How does a binder grip a helical surface made largely of leucine, alanine and methionine? Such side chains offer no hydrogen bonds or charges to pair with, so recognition depends heavily on shape. This is the problem posed by a site on a DUF6291 domain-containing protein from Alistipes, approached here with a nanobody. All structures and binding effects below come from a model, and none has been measured in an experiment.

Target sequence, possibly one domain of the protein: MSTPKADAKERNGFTFFRSFRDAVEMTDRDDQLVLYKAIANYALDGVEPDVSALGALGRLCWTAIRPNIKSGIIRYRN

Starting nanobody: QVQLQESGGGLVQPGGSLRLSCIASGRTSSLSIIGWFRQVPGKERTFVSGIIWEDDITYYVNSVKGRFTISRDRAKNTVYLQMNSLKPEDTAVYYCAAGREFFSFDYWGQGTQVTVSS

The predicted pose of the binder on its target:
């Protein structure tokens, strides 16, 4: 009996809201790089970012927007 | 629809303490974040500390960690910034700011001056 593999449907795209960009743009350049990647990787692949790489405002930003990104993942999976 | 009012600023000697207050008018249930920013003349406002309203998760820039504490009193719709071990470089106008879902700091107070000088 083979072990079933965990399946997550590959997501081809997602809605990137203006509010995500507005929030990310409040942070410095290094945090923006981490956050833009985090939004894409989390929304598409479910991969959490390394939040220790962010400054305080960047960590606040991620905590604030993550639930809305997660809601989009949940709706995609039906 | 949300108004923020700061208080508690003033003149204090180095090493001293101040407690800033930010009273929110309206419904705090519409807000997801509240934070403190500060501004030195001629420079942009910079983040100091913030709190996630529902979860009591707090954030501090490194320059104030261990010296400043953000907290809230839900009964009074008030957020505090306890500022200990103050230094001259903490001199600034301090602003309370708040944001709604989908995060951004949309609401701002008028600011309160903090001056740390011997």
């Amino acid at each position: 009996m083979s072990t079933p593999k965990a399946d997550a449907k590959e997501r081809n795209g997602f809605t990137f809201f203006r509010s995500f960009r507005d929030a990310v743009e409040m942070t410095d350049r290094d945090d923006q790089l981490v956050l833009y990647k985090a939004i894409a990787n989390y929304a598409l692949d479910g991969v959490e970012p390394d939040v220790s790489a962010l400054g305080a405002l960047g960590r606040l930003c991620w905590t604030a927007i993550r639930p809305n990104i997660k809601s989009g993942i949940i709706r995609y999976r039906n | 629809q949300v108004q923020l009012q700061e208080s508690g600023g003033g003149l204090v000697q180095p090493g001293g303490s101040l407690r800033l207050s930010c009273i929110a008018s309206g419904r705090t249930s519409s807000l997801s974040i509240i934070g403190w920013f500060r501004q030195v003349p001629g420079k942009e406002r910079t983040f100091v500390s913030g709190i996630i309203w529902e979860d009591d998760i707090t954030y501090y820039v490194n320059s104030v960690k261990g010296r400043f504490t953000i907290s809230r009193d839900r009964a009074k719709n008030t957020v505090y910034l306890q500022m200990n071990s103050l230094k001259p470089e903490d001199t600034a106008v301090y602003y309370c700011a708040a944001g709604r879902e989908f995060f951004s700091f949309d609401y701002w107070g008028q600011g309160t001056q903090v001056t740390v000088s011997s």

Numbering runs sequentially along each chain, without an antibody scheme. The target's site comprises A23, M26, A56, L57, L60, C61 and A64, along with polar S19, R59 and T63. Every replacement is in the nanobody, and the residues it is said to touch belong to the target. Each variant is built on and compared with the template, the best design so far.

Q: G50, in CDR2, only grazes the target's L60. What follows from G to A at position 50?

A: The variant is predicted to bind far worse, and the model cannot place it reliably. The original slight contact does not explain why one methyl group costs so much.

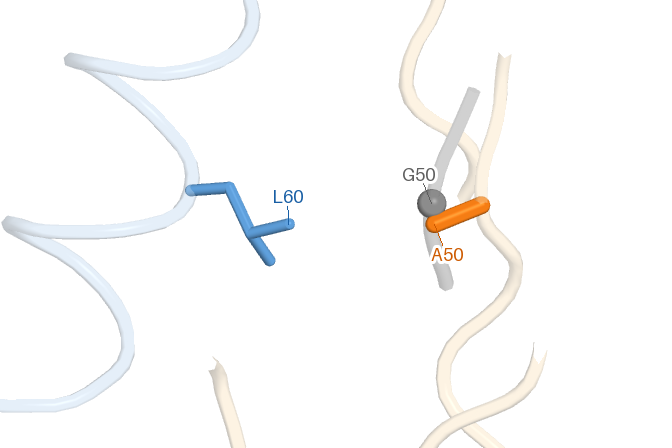
G to A at position 50 near L60, with the old side chain gray, the new one orange and target residues blue. The close-ups each come from a single predicted structure, whose polar contacts are dashed; the text counts only contacts that most of the models share.

Q: I33 in CDR1 rests on L60, and F105 in CDR3 on M26. Y59 in CDR2 lies against R59 and L60 and hydrogen-bonds to T63. What about I to F at position 33, Y to N at 59 and F to M at 105?

A: The modelled interaction gets much weaker, with no dependable pose. Asparagine probably cannot match tyrosine's reach, but three contacting residues change at once and any could be responsible.

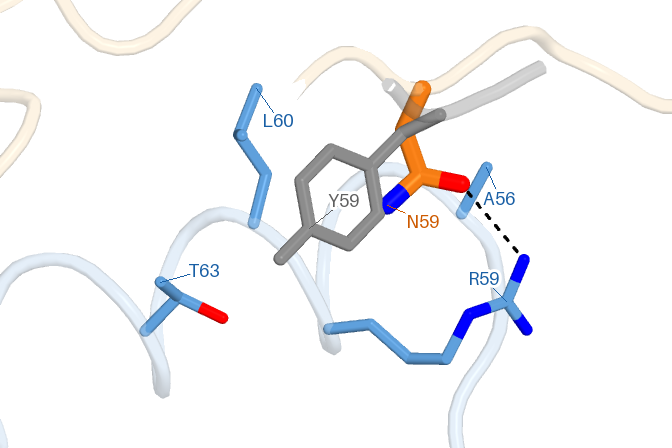
Y to N at position 59, with target A56, R59, L60 and T63.

Q: I33 touches L60, I51 brushes it, and Y59 spans R59, L60 and T63. How does the nanobody take I to M at position 33, I to R at 51 and Y to R at 59?

A: It is less likely to bind, by the model, and its placement is uncertain. New positive charge near the target's R59 may contribute.

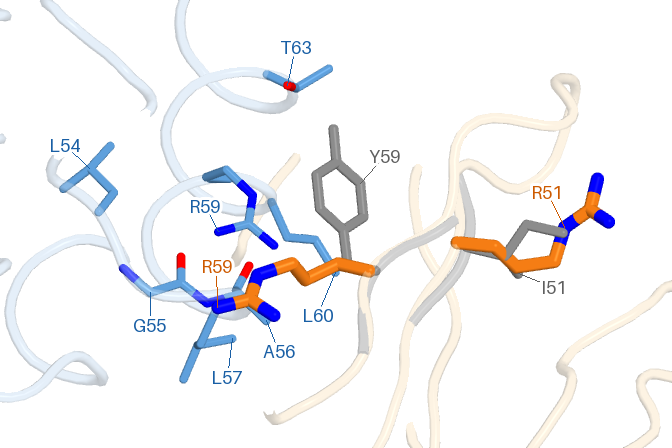
Y to R at position 59 and I to R at 51, overlaid on the template's pose near target L57, R59, L60 and T63.

Q: F102 in CDR3 contacts S19 and N68, and its backbone hydrogen-bonds to S19. G50 sits by L60 and F105 on M26. What comes of G to D at position 50, F to R at 102 and F to S at 105?

A: The set is predicted to be strongly deleterious, and no clear pose emerges. Polar groups are plausibly poor partners for leucine and methionine, since they shed water without gaining hydrogen bonds.

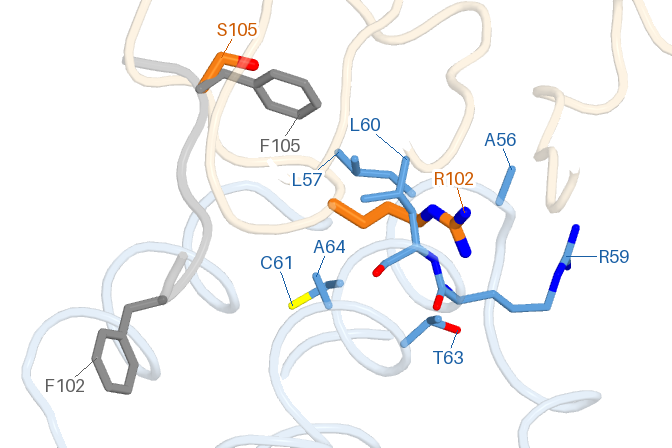
F to R at position 102 and F to S at 105, overlaid on the template's pose with target L57, R59, L60 and A64.

Q: F103 leans on A64 and I65, while G50 skims L60. What happens with G to L at position 50 and F to I at 103?

A: The pair is predicted to be neutral, and the template stays. The pose shifts: L50 meets M26, and I103 reaches A23, M26, L60, C61 and A64. The nanobody's F47 trades A56 and L60 for M26, its I52 leaves L60, its Y59 gains L57, and its N62 hydrogen-bonds to D28. Gains seem to offset losses. Since leucine is accommodated here, size alone is an incomplete explanation for the alanine result at 50.

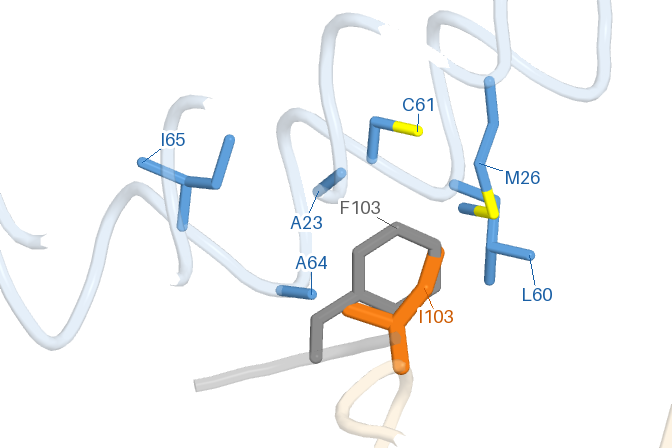
F to I at position 103, with target A23, M26, L60, C61, A64 and I65.

Q: I33, I51 and Y59 all border L60, with Y59 also bonding to T63. What is the effect of I to K at position 33, I to L at 51 and Y to T at 59?

A: Much weaker binding is predicted, without a settled pose. Lysine brings charge to a nonpolar contact, and threonine's hydroxyl probably falls short of T63.

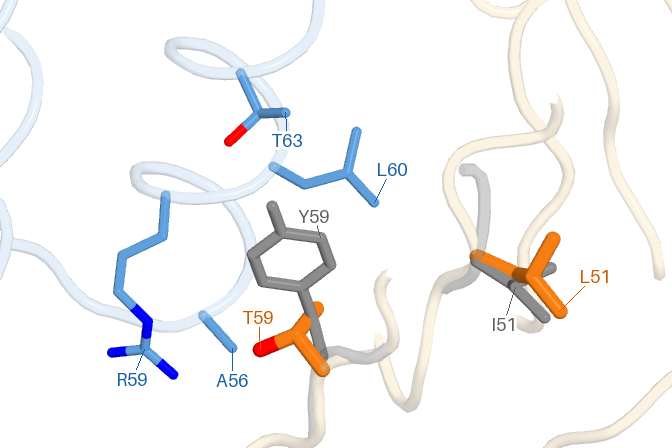
Y to T at position 59 and I to L at 51, overlaid on the template's pose near target R59, L60 and T63.

Q: I52 in CDR2 nestles against L60 and T63. What does I to H at position 52 do?

A: By the model, this variant is far less likely to bind, and it finds no reliable position. A flat, polar ring apparently cannot stand in for a branched hydrocarbon here.

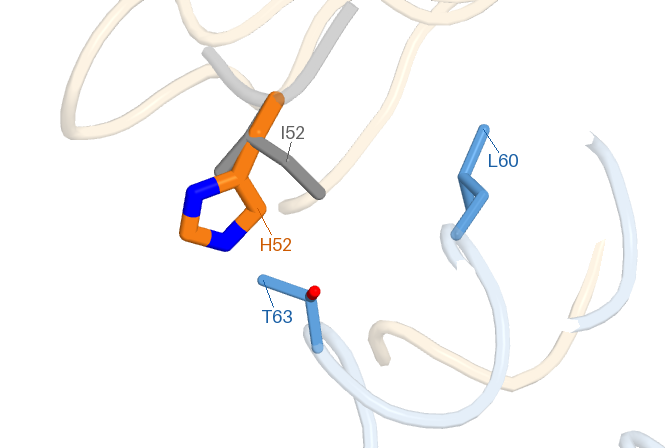
I to H at position 52, overlaid on the template's pose beside target L60 and T63.

Q: F105 lies on M26. How does F to V at position 105 fare?

A: The modelled interaction weakens sharply and the pose becomes uncertain. Valine is also nonpolar, so the position likely needs phenylalanine's reach or its ring, which pairs well with methionine sulfur.

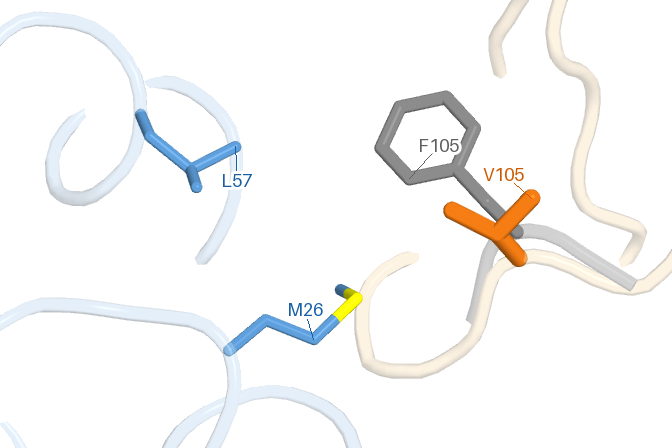
F to V at position 105, overlaid on the template's pose near target M26 and L57.

Q: I33 presses on L60. What results from I to V at position 33?

A: The variant is predicted to bind better and becomes the template. V33 keeps the L60 contact, while the backbone hydrogen bond from the nanobody's F102 to S19 disappears. A shorter side chain may let the surfaces settle together, though the contacts do not show why.

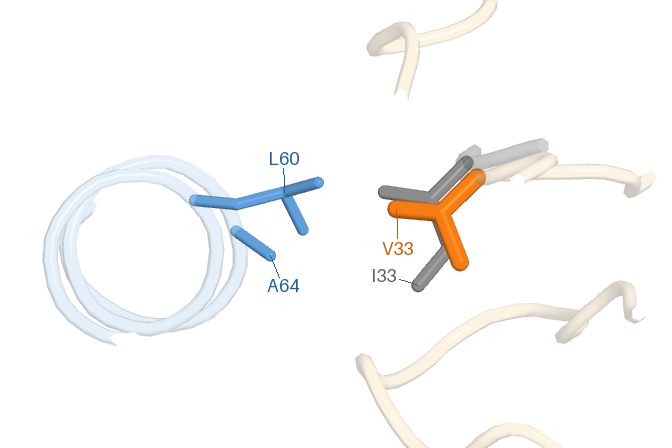
I to V at position 33, with target L60 and A64.

Q: F103 now covers A23, L60, C61, A64 and I65. G50 remains by L60, and Y59 on R59, L60 and T63. What about G to S at position 50, Y to K at 59 and F to Y at 103?

A: Predicted binding is far worse, with no trustworthy pose. Hydroxyls in nonpolar surroundings and lysine beside the target's R59 are all possible causes.

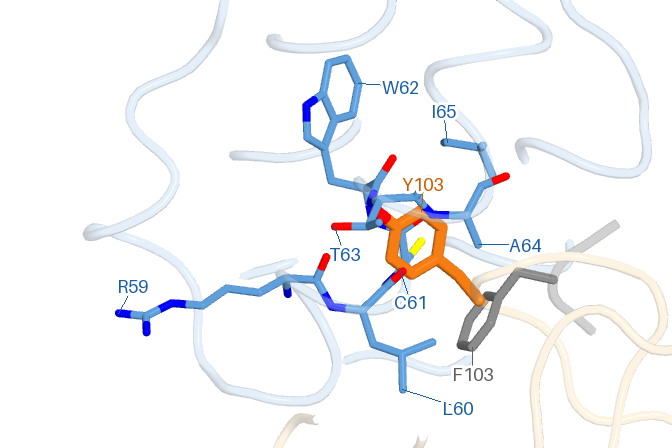
F to Y at position 103, overlaid on the template's pose with target L60, C61, A64 and I65.

Q: W53 and E101 have no steady partner, and S104 just brushes D22. What follows from W to F at position 53, E to F at 101 and S to L at 104?

A: The nanobody is predicted to bind more tightly, so all three enter the template. F101 reaches P67, and L104 takes over A23, L60 and C61 from the nanobody's F103. Its F105 gains L60, while F53 has no lasting contact. Added nonpolar packing in CDR3 is the likely reason, though no replacement is isolated.

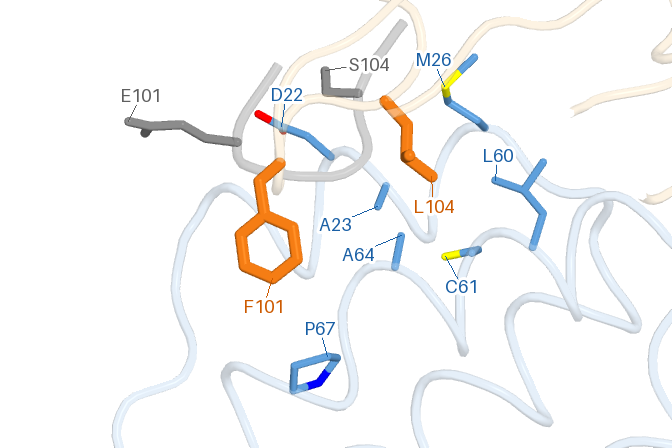
S to L at position 104 and E to F at 101, with target A23, L60, C61 and P67.

Q: Y59 holds R59, L60 and T63, and F102 touches S19 and N68. What happens with Y to G at position 59 and F to W at 102?

A: The modelled interaction gets much weaker. In a different pose, G59 only skims M26 and L57, while W102 meets V51 and R59 and makes a backbone hydrogen bond to T63. Losing tyrosine may remove an anchor, though tryptophan's bulk could also redirect the nanobody.

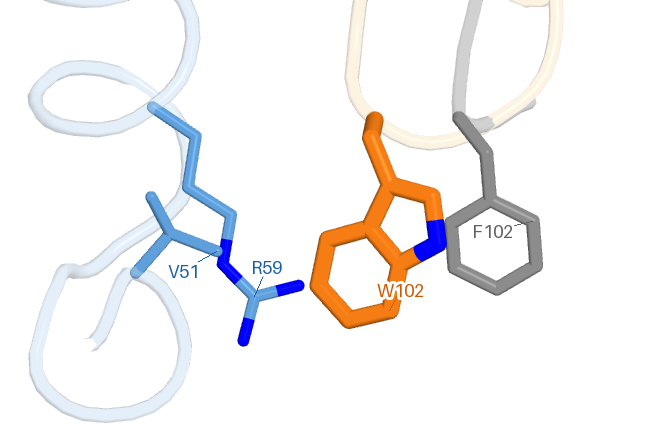
F to W at position 102 near target V51 and R59, with the template overlaid on the variant's pose.

Q: I52 contacts L60 and T63, F101 contacts P67, and L104 contacts A23, L60 and C61. What comes of I to D at position 52, F to L at 101 and L to G at 104?

A: Together they are predicted to be highly deleterious. D52 hardly reaches L60 and T63, L101 grazes N68, and G104 grazes M26. Lost packing at all three positions probably accounts for it.

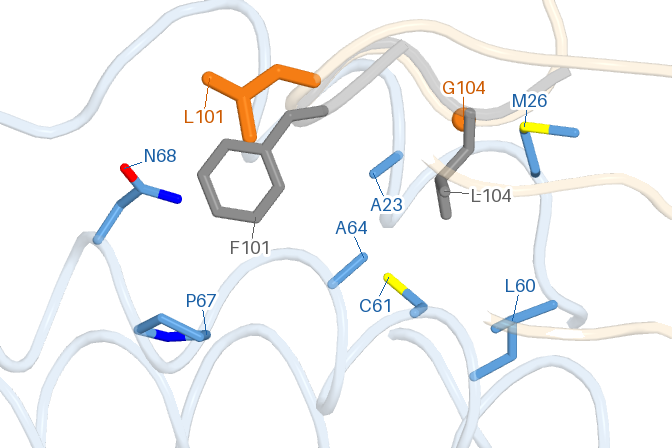
L to G at position 104 and F to L at 101, with target A23, M26, L60, C61, P67 and N68.

Q: Y59 lies along R59, L60 and T63, and L104 against A23, L60 and C61. What is the effect of Y to L at position 59 and L to I at 104?

A: The variant is predicted to bind far more weakly, and its pose is unresolved. Both new residues are nonpolar, which suggests that the tyrosine's ring and hydroxyl, leucine's branching pattern, or both matter.

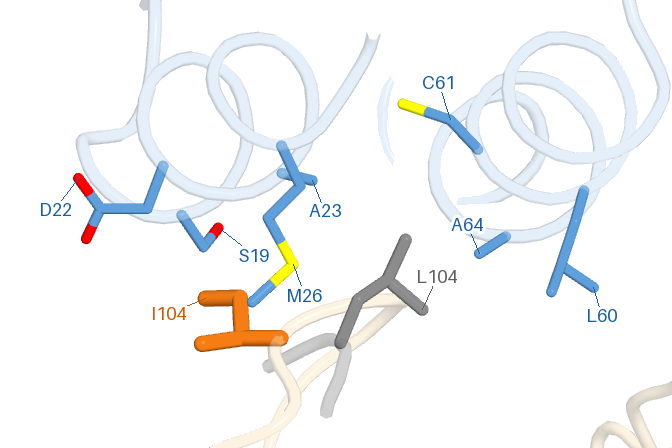
L to I at position 104, with target A23, M26, L60, C61 and A64.

Q: R100 has no steady partner, and F102 rests on S19 and N68. How do R to S at position 100 and F to S at 102 fare?

A: They are predicted to be beneficial, and both join the template. S100 has no regular contact and S102 merely brushes S19. The nanobody's F101 now rests on A64, and its L104 leaves L60. Smaller neighbours may help the loop seat itself, but the contacts give no clear explanation.

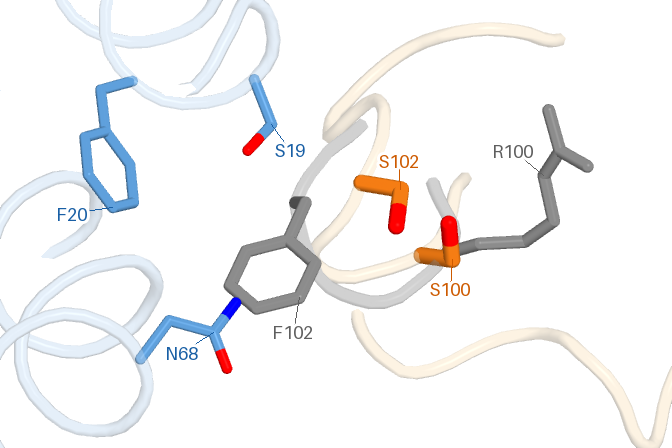
F to S at position 102 and R to S at 100, with target S19, F20 and N68.

Q: F101 sits on A64. What does F to M at position 101 do?

A: Predicted binding is about the same, so F101 stays. M101 also covers A64, suggesting that a sizeable nonpolar side chain suffices without a ring.

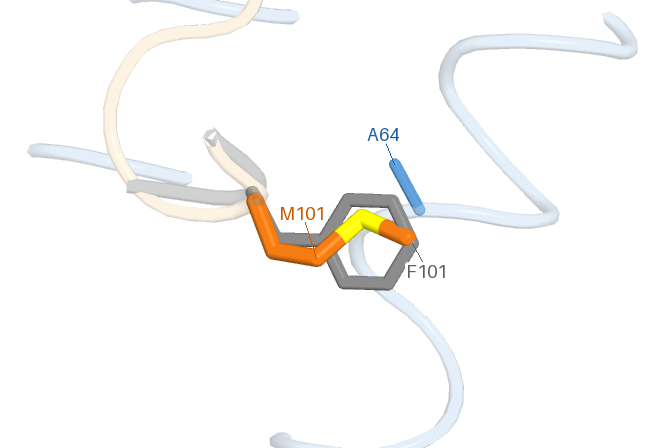
F to M at position 101 beside target A64.

Q: F101 touches A64, and L104 fits against A23, C61 and A64. What results from F to G at position 101 and L to D at 104?

A: The nanobody is much less likely to bind, by the model. G101 has no stable contact, and D104 lies against M26 and the similarly charged D22. Repulsion probably compounds the lost packing.

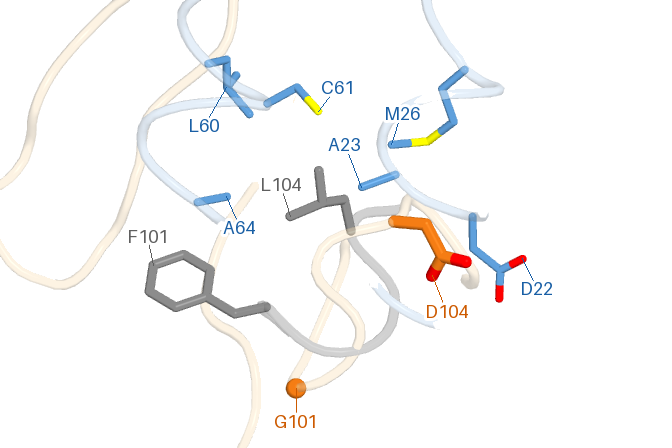
L to D at position 104 and F to G at 101, with target D22, A23, M26, C61 and A64.

Q: V33 meets L60, and Y59 meets R59, L60 and T63. What about V to E at position 33 and Y to P at 59?

A: The modelled interaction gets far weaker. The pose changes, leaving E33 without a steady partner and P59 on M26 and L57. Glutamate suits a leucine surface poorly, and proline cannot supply tyrosine's hydrogen bond, so both may contribute.

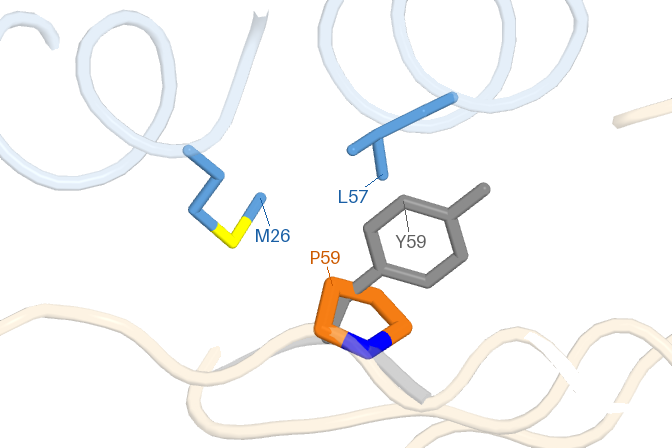
Y to P at position 59 near target M26 and L57, with the template overlaid on the variant's pose.

The best design is the last template, carrying V33, F53, S100, F101, S102 and L104. It is predicted to bind far better than the starting nanobody, with a confidently modelled interface.

Final nanobody: QVQLQESGGGLVQPGGSLRLSCIASGRTSSLSVIGWFRQVPGKERTFVSGIIFEDDITYYVNSVKGRFTISRDRAKNTVYLQMNSLKPEDTAVYYCAAGSFSFLFDYWGQGTQVTVSS

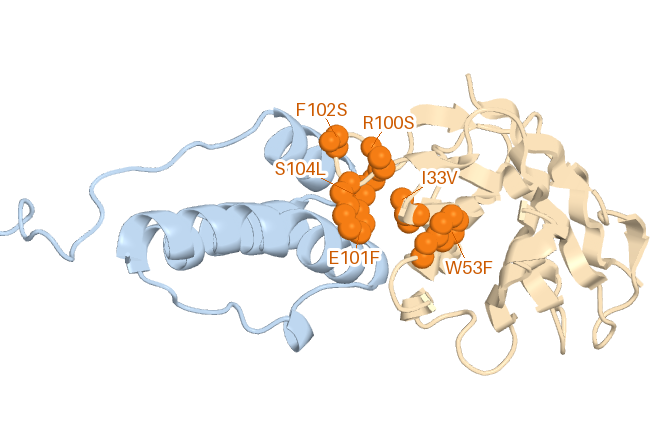
The final complex, with the target pale blue, the nanobody pale orange and side chains that differ from the start as orange spheres.

The predictions favor a closely fitted nonpolar surface around the target's L60, supplied by the nanobody's V33, F47, I52, Y59 and F105. They prefer valine to isoleucine at 33, isoleucine to histidine at 52, and phenylalanine to valine at 105, where it joins framework F37 on the target's M26. Tyrosine at 59 combines packing with a hydrogen bond to T63. Every variant lacking it is predicted to bind worse, though each also carries other replacements.

In CDR3, the model favors leucine at 104 against the target's A23, C61 and A64, and phenylalanine or methionine at 101 over A64, while serines serve at 100 and 102. Glycine is the cautious choice at 50. The predictions discourage polar or charged groups on the nonpolar patch, stripping away the side chains that cover it, and acids near the target's D22. The nanobody's K65 remains close to the target's R59, a pairing of like charges that no variant tests.